The target was a bacterial metal-sulfur cluster assembly factor.

Target sequence: MDERVLDALREVIDPETGLDIVSMGLVYGAEVDGDGVRVRLTMTSAACPMGDEIVEEAEAVLARVFHDRARVDVELVWDPPWTPERMTDEARAFFGWEGE

Starting antibody Fv, with heavy (HC) and light (LC) chains each numbered sequentially: VH: EVKLLESGGGLVQPGGSQKLSCAASGFDFSIYLMSWVRQAPGKGLEWIGEIMSIEGFINYTPSLKDKFIISRDNAKNTLYLQMSKVRSEDTALYYCARSSGYGLSYWGQGTTLTVSS VL: DIVMTQAAFSNPVTLGTSASISCRSSKSVNLDSPLVPFYWYLQKPGQSPQLLIYQATKLASGVPDRFSSSGSGTDFTLRISRVEAEDVGVYYCAQKYRGTYTFGGGTKLEIK

Backbone model:
């Protein structure tokens, strides 16, 4: 994944946990392709109502950071389902969700 | 407006069992961490445990693990605390609280459990 | 096991002056983590606890800026400038570690 895109996405906070979406493992794809930025995001549950707000925030952050790019495309995806294993080790330890 | 309302307290005999409830409204209960905290008369706060929206992830204060069972019913927006073999030291005001990485941001008013000696 | 140590009472303060409440943790709080897991709570007489400070230094919603908190990982101080009558209550520090909260014993703020 592109590190500049990930660094920008660290400004986007999951309001339910208080962690950034990168530390939560919610970013499934982050690419710079030609003049475009493409991001695939998920949520901790398909029932989560915050998906649209998180997508909008990510779009706004990326548009600001990558203001010289023609397109910013943020897509919400559900496959594979998110699990705590996608979190950073520090994030999993904070919540006590260690294990498989 | 976030609201949490505990119930199910009252007078219980030593050795008995009790189930407390916490009714949640004003937010999407199904996606939040929830905690139970108790406070014995004239004492400080004691955290009991916390449950994630996915029922497989529950943490307890280690010394309380065998006494309490936390559960939730997301369809009913209700958090539960089941206790067994209650003793006089379990007499307390029991709070539910909504939890996140920001801590315990919203608390109910509590329900009082009294264990007769 | 983590122990959070607080004196049971603050030194009594005069309204409008400053107060400090100390907390010591047996386990150092990582101040560089994305979620600094240290908190302050206030319980006013007859009320439920309320969050004052999260991430060691950040004010919770609706908390006036005369409250502040600082710390060094094991030693934390809550400061209240210009103490008001509504500040009376018991102040609890807390730490979250591996999914478990630990509260301090609480410090009662007293007005002269």
């Amino acid at each position: 994944m592109d590190e500049r895109v990930l660094d920008a996405l660290r400004e986007v906070i999951d309001p339910e946990t208080g962690l950034d979406i990168v530390s939560m493992g919610l970013v499934y794809g982050a690419e710079v392709d030609g003049d475009g930025v493409r991001v695939r995001l998920t949520m901790t549950s398909a029932a989560c109502p915050m998906g649209d707000e998180i997508v909008e925030e990510a779009e706004a952050v990326l548009a600001r950071v990558f203001h010289d790019r023609a397109r910013v495309d943020v897509e919400l995806v559900w496959d594979p389902p998110w699990t705590p294993e996608r979190m950073t080790d520090e994030a999993r330890a904070f919540f006590g969700w260690e294990g498989e | 407006e976030v609201k949490l309302l505990e119930s199910g307290g009252g007078l219980v005999q030593p050795g008995g069992s009790q189930k407390l409830s916490c009714a949640a409204s004003g937010f999407d209960f199904s996606i939040y961490l929830m905690s139970w905290v108790r406070q014995a008369p004239g004492k400080g706060l004691e955290w009991i445990g916390e449950i994630m929206s996915i029922e497989g992830f529950i943490n307890y204060t280690p010394s309380l693990k065998d006494k309490f069972i936390i559960s939730r019913d997301n369809a009913k927006n209700t958090l539960y605390l089941q206790m067994s073999k209650v003793r006089s030291e379990d007499t307390a005001l029991y709070y539910c609280a909504r939890s996140s990485g920001y801590g315990l941001s919203y608390w109910g008013q509590g329900t009082t459990l009294t264990v007769s000696s | 096991d983590i122990v959070m140590t607080q004196a049971a009472f603050s030194n009594p303060v005069t309204l409008g002056t400053s107060a400090s409440i100390s907390c010591r943790s047996s386990k150092s709080v990582n101040l560089d983590s994305p979620l600094v897991p240290f908190y302050w709570y206030l319980q006013k007489p007859g009320q439920s606890p309320q969050l004052l400070i999260y991430q060691a230094t950040k004010l919770a919603s609706g908390v006036p800026d005369r409250f502040s908190s600082s710390g060094s990982g094991t030693d934390f101080t809550l400061r209240i400038s210009r103490v008001e009558a509504e500040d009376v209550g018991v102040y609890y520090c807390a730490q979250k570690y591996r999914g478990t909260y630990t509260f301090g014993g609480g410090t009662k703020l007293e007005i002269k």

All structures and binding outcomes here were computed predictions, not measurements.

## Variant 1: HC M52I and E55L

With HC M52I and E55L, the binder's predicted hold on the target tightened greatly. In CDR-H2, Glu55 had made no steady contact, whereas Leu55 packed against target Pro84, Met87, Phe95 and Trp97. HC residue 52 switched from target Trp97 to Phe95, and the pose shifted. Covering this hydrophobic patch probably helped, though neither change was tested alone. This became the current lead.

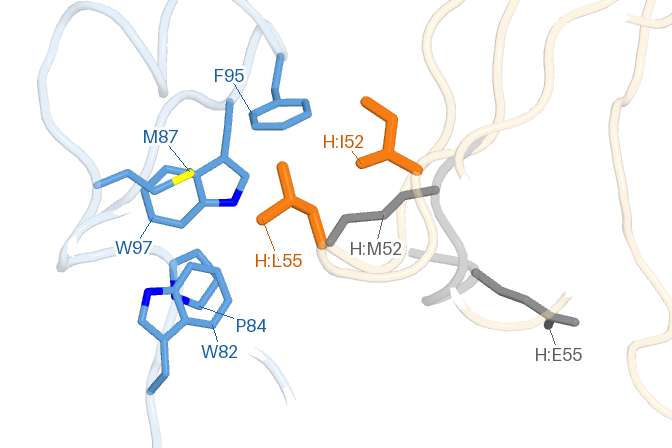
HC E55L and M52I near target Pro84, Met87, Phe95 and Trp97, with the old binder laid onto the new pose, old side chains gray, new ones orange and target residues blue. Dashes in these pictures mark polar contacts in a single prediction; only those that persist from model to model count as bonds in the text.

## Variant 2: HC L55E and G101P

The HC L55E and G101P variant was predicted to perform far worse than the current lead. It could not be placed reliably on the target. Glutamate returned a charge to the position facing the hydrophobic patch, while proline lacks the backbone NH that Gly101 may have used to hydrogen-bond with target Thr17. Either could have been responsible.

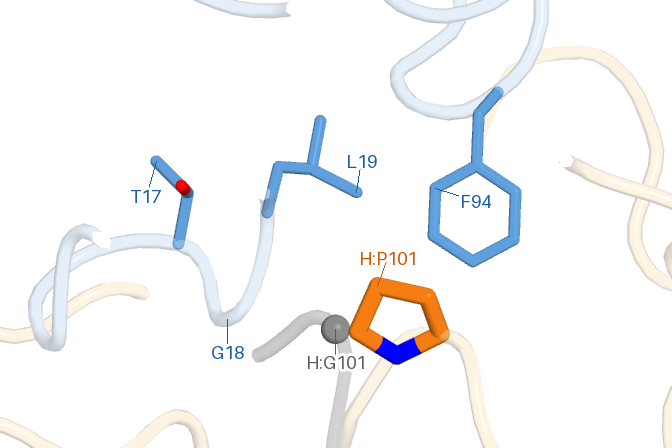
HC G101P with target Thr17, Gly18, Leu19 and Phe94.

## Variant 3: HC G101E and LC L35Y

Modelled engagement by the HC G101E and LC L35Y variant waned sharply. Glu101 kept the bond to target Thr17 but brought a charge against Leu19 and Phe94. Tyr35, unlike leucine, hydrogen-bonded to the backbone of target Glu90 and Ala91. However, LC Arg98 and Gly99 lost their backbone bonds to target Ala93, suggesting that the added bulk displaced CDR-L3.

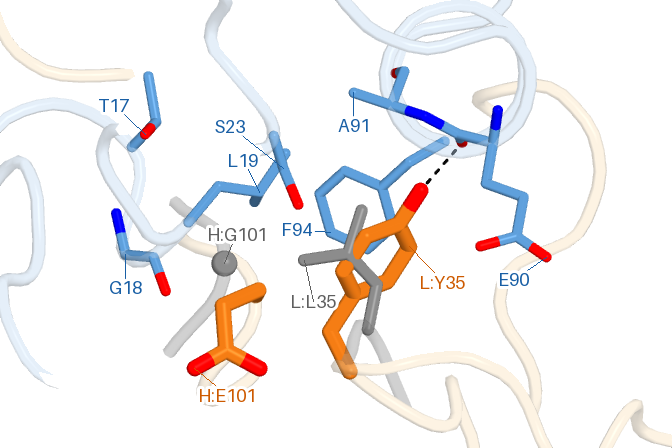
LC L35Y and HC G101E among target Thr17, Leu19, Glu90, Ala91 and Phe94.

## Variant 4: LC L35V and G99K

After LC L35V and G99K, the binder showed a large loss in predicted affinity. The shorter Val35 touched target Leu19 and Phe94 but no longer reached Ser23, Glu90 or Ala91. Lys99 rested against target Gly96, giving up glycine's backbone bonds to Ala93 and Phe94, and LC Arg98 lost its backbone bond too.

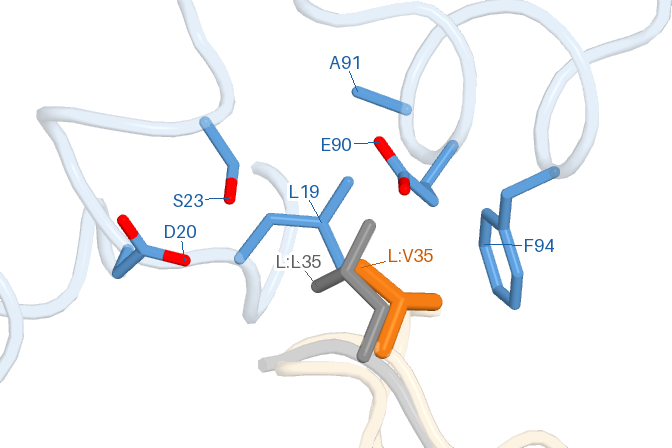
LC L35V with target Leu19, Ser23, Glu90, Ala91 and Phe94.

## Variant 5: HC L33F and LC L35K

With HC L33F and LC L35K installed, the design was modelled as a much inferior binder. Phe33 met target Phe95, as leucine had. Lys35 left target Ser23, Glu90 and Ala91 for Ile13, Gly18 and Leu19, nonpolar surroundings that probably suited its charge poorly. HC Leu55 also lost target Met87.

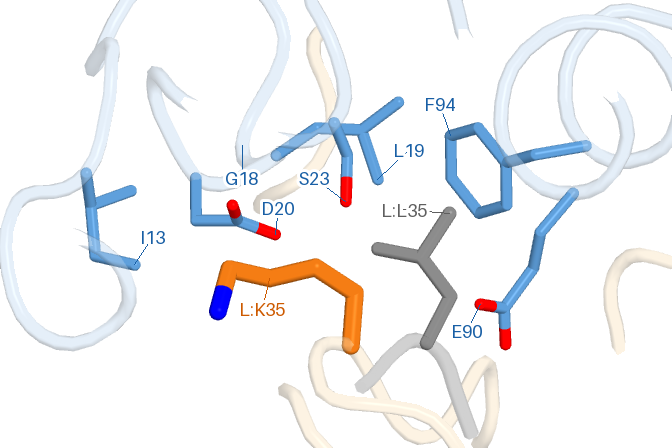
LC L35K with target Ile13, Gly18, Leu19 and Glu90.

## Variant 6: HC S100V and LC R98H

With HC S100V and LC R98H, the computed hold loosened considerably. Ser100 had grazed target Thr17, Gly18 and Phe94, while valine found no steady partner. His98 kept the backbone bond to target Ala93 but replaced a salt bridge to Glu98 with a hydrogen bond and packing. HC Leu55 lost target Met87 and Phe95, which may have mattered more.

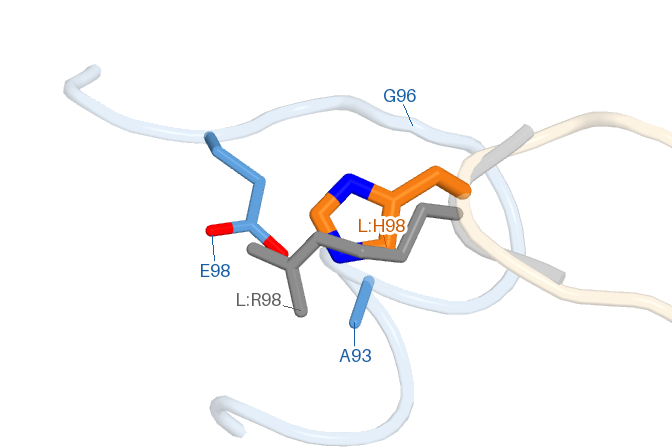
LC R98H with target Ala93, Gly96 and Glu98.

## Variant 7: HC I52L and LC Y39F

Against the target, the HC I52L and LC Y39F variant fared far worse than the current lead in the prediction. No dependable pose emerged. Ile52 had packed on target Phe95, and Tyr39 had only brushed Phe94. Those contacts did not explain why moving a branch and removing a hydroxyl cost so much.

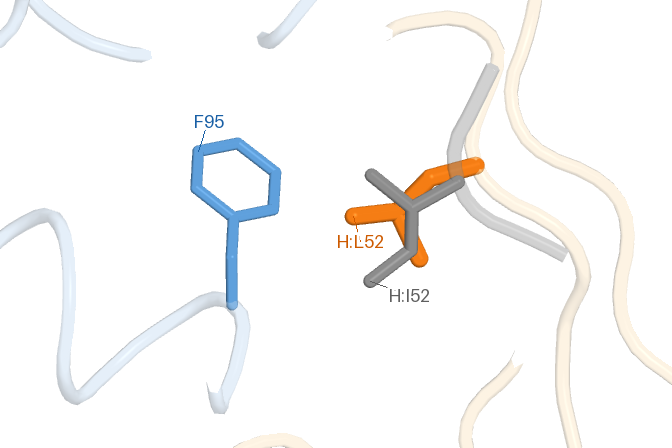
HC I52L beside target Phe95.

## Variant 8: HC I31Q and I52S

Predicted engagement by the HC I31Q and I52S variant waned. Gln31 lay against target Glu16, as isoleucine had, but the small, polar Ser52 lost contact with target Phe95. Leaving that ring less covered was the likelier cause.

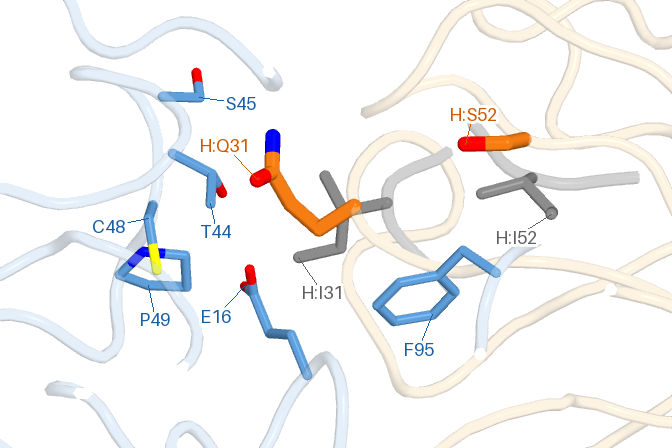
HC I31Q and I52S with target Glu16, Pro49 and Phe95.

## Variant 9: HC I54S and LC K96I

After HC I54S and LC K96I, expected affinity fell far below that of the current lead. The complex could not be modelled with confidence. Ile54 had lightly touched target Thr17, Met24, Thr44, Trp82 and Phe95, and Lys96 had packed on Phe94. Serine offers less nonpolar surface and isoleucine less reach, but their effects could not be separated.

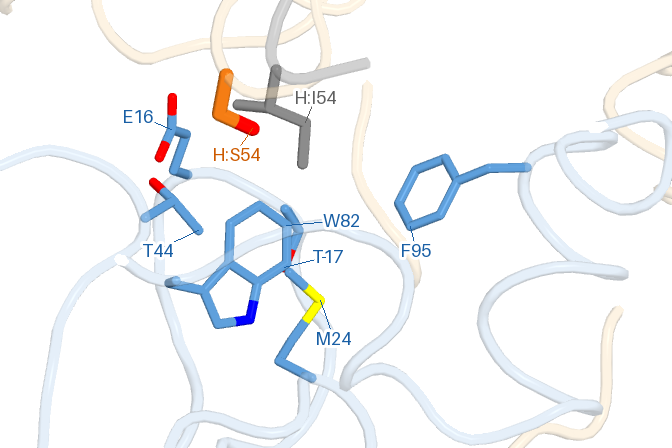
HC I54S with target Thr17, Met24, Thr44, Trp82 and Phe95.

## Variant 10: HC S100N and G101I

With HC S100N and G101I installed, the design was predicted to be an inferior binder. Asn100 packed on target Thr17, and Ile101 kept glycine's backbone bond while adding contacts with target Gly18, Leu19 and Phe94. Yet LC Arg98 lost its bond to target Ala93, again suggesting that bulk in CDR-H3 disturbed the fit nearby.

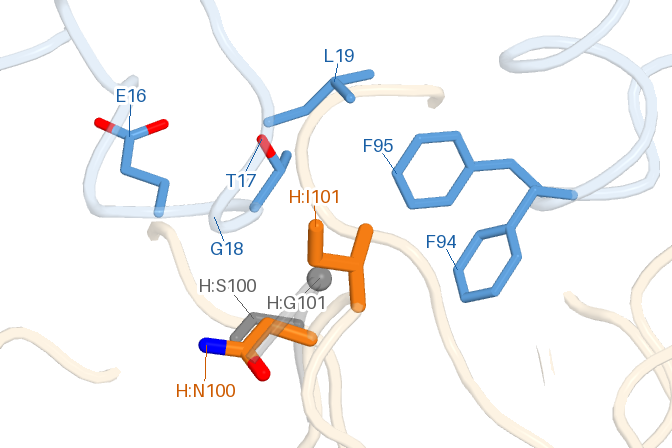
HC G101I and S100N with target Thr17, Gly18, Leu19 and Phe94.

## Variant 11: HC F57L and LC K96R

With HC F57L and LC K96R, the modelled hold tightened. Arg96 kept lysine's packing on target Phe94 and added a hydrogen bond to its backbone, which suits a long side chain tipped with donors. That plausibly outweighed the lighter contact of Leu57, compared with phenylalanine, on target Gly96 and Trp97. Both changes entered the current lead.

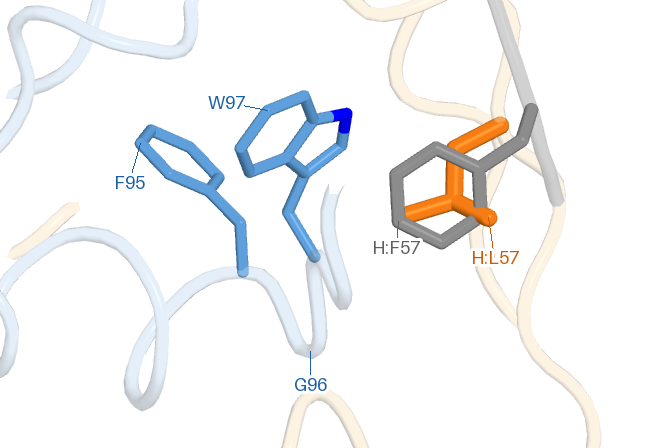
HC F57L with target Phe95, Gly96 and Trp97.

## Variant 12: HC L33V and LC G99T

The HC L33V and LC G99T variant was computed to perform far worse than the current lead. Val33 scarcely reached target Phe95, where leucine had packed. Thr99 lost the backbone bonds to target Ala93 and Phe94, and LC Arg98 lost its own. As with lysine earlier, replacing LC Gly99 appeared to prevent the close approach these bonds require.

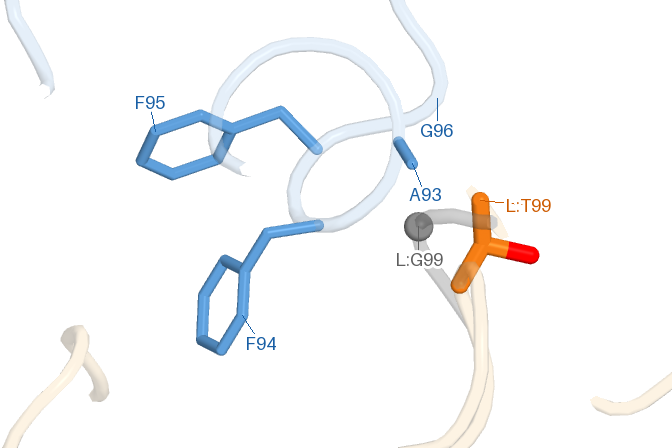
LC G99T with target Ala93, Phe94, Phe95 and Gly96.

## Variant 13: HC Y102R and LC L35I

Predicted engagement by the HC Y102R and LC L35I variant intensified. Ile35 kept leucine's contacts with target Leu19, Glu90 and Ala91 and added Ser23 and Phe94, while LC Pro37 regained contact with Phe94. Arg102 only skimmed target Ile13 and Gly18, whereas tyrosine had packed on Gly18. Isoleucine's shape therefore seemed the likelier source of the gain. Both changes were carried forward.

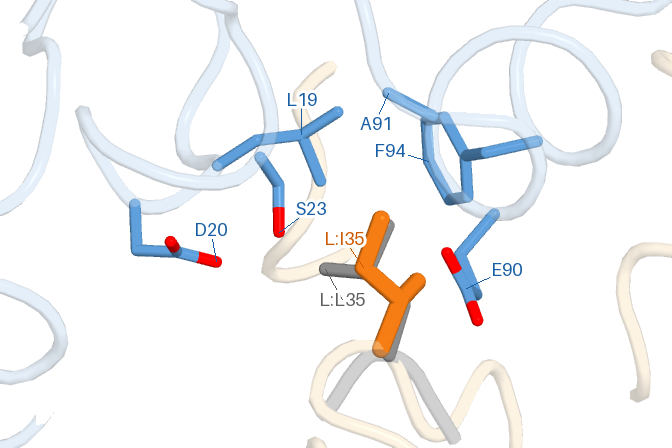
LC L35I with target Leu19, Ser23, Glu90, Ala91 and Phe94.

## Variant 14: HC G101H and LC R96M

After HC G101H and LC R96M, the binder lost predicted affinity relative to the current lead. His101 kept the bond to target Thr17, added one to the Gly18 backbone and packed on Leu19 and Phe94. Met96 still packed on target Phe94 but lacked arginine's hydrogen bond, and LC Gly99 lost its bond to target Ala93. The new contacts apparently did not compensate.

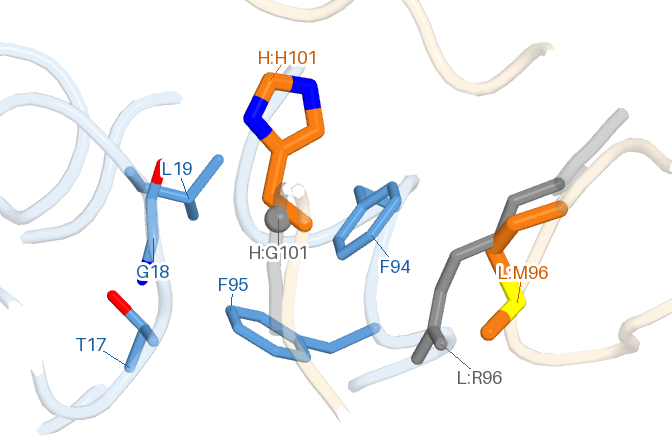
HC G101H and LC R96M with target Thr17, Gly18, Leu19 and Phe94.

## Variant 15: LC P34R and R98K

With LC P34R and R98K installed, the design was modelled as a roughly equivalent binder. Proline had been marginal to the interface, and Arg34 gained packing on target Arg10 at the price of neighboring like charges. Lys98 preserved the bond to target Ala93, which used only the backbone. The current lead was kept.

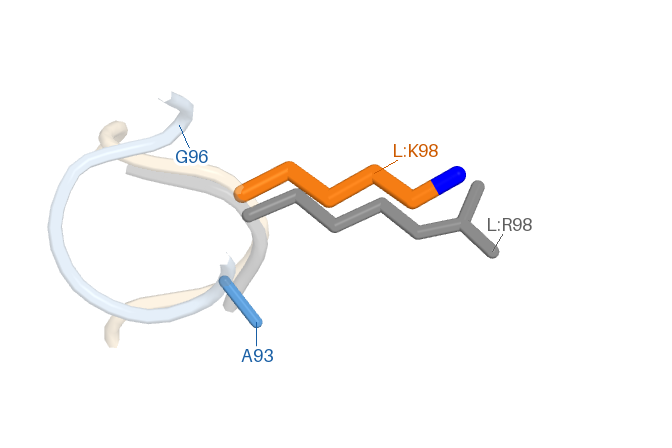
LC R98K with target Ala93 and Gly96.

## Variant 16: HC G101A and LC R98K

With HC G101A and LC R98K, the predicted hold was essentially unchanged. Ala101 retained the bond to target Thr17 and touched Gly18, Leu19 and Phe94, while Lys98 stayed bonded to target Ala93. A methyl group seemed to fit where larger side chains had not. Neither change was adopted.

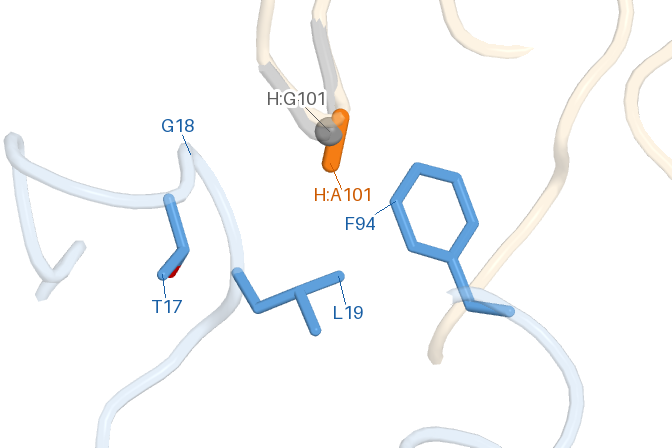
HC G101A with target Thr17, Gly18, Leu19 and Phe94.

## What the predictions favored

Variant 13 was the best design, with a confidently modelled interface and far better predicted binding than the start. It carried HC M52I, E55L, F57L and Y102R, and LC L35I and K96R.

Final sequence: VH: EVKLLESGGGLVQPGGSQKLSCAASGFDFSIYLMSWVRQAPGKGLEWIGEIISILGLINYTPSLKDKFIISRDNAKNTLYLQMSKVRSEDTALYYCARSSGRGLSYWGQGTTLTVSS VL: DIVMTQAAFSNPVTLGTSASISCRSSKSVNLDSPIVPFYWYLQKPGQSPQLLIYQATKLASGVPDRFSSSGSGTDFTLRISRVEAEDVGVYYCAQRYRGTYTFGGGTKLEIK

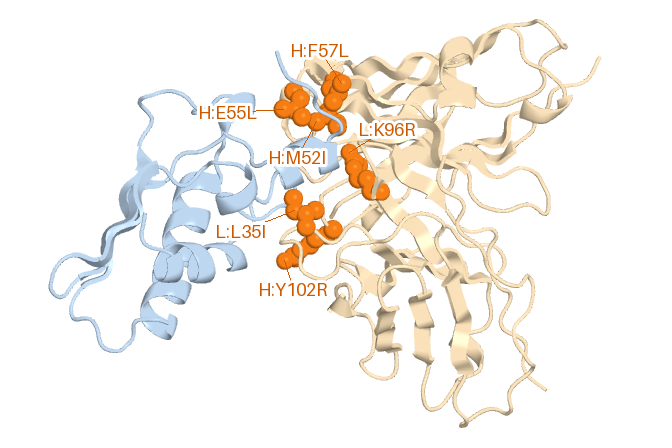
The final complex, with the target pale blue, the binder pale orange and side chains that differ from the start as orange spheres.

Because changes came in pairs, preferences at single positions remained inferences. The predictions favored aliphatic cover for the target's hydrophobic surface: HC Leu33 and Ile52 on Phe95, HC Leu55 across Pro84, Met87, Phe95 and Trp97, and LC Ile35 between Leu19, Ala91 and Phe94. Shape seemed important, since even similar side chains appeared in much poorer variants.

They also favored hydrogen bonds to the target's backbone, from HC Asn59 to Phe95, LC Arg96 to Phe94, LC residues 98 and 99 to Ala93 and Phe94, and HC residue 101 to Thr17. These went best with glycine at LC 99, glycine or alanine at HC 101, and arginine or lysine at LC 98.

The predictions argued against charged or small polar groups on the hydrophobic surface, shorter side chains at HC 33 or LC 35, proline at HC 101, and bulk that gained contacts at the expense of the backbone bonds from CDR-L3.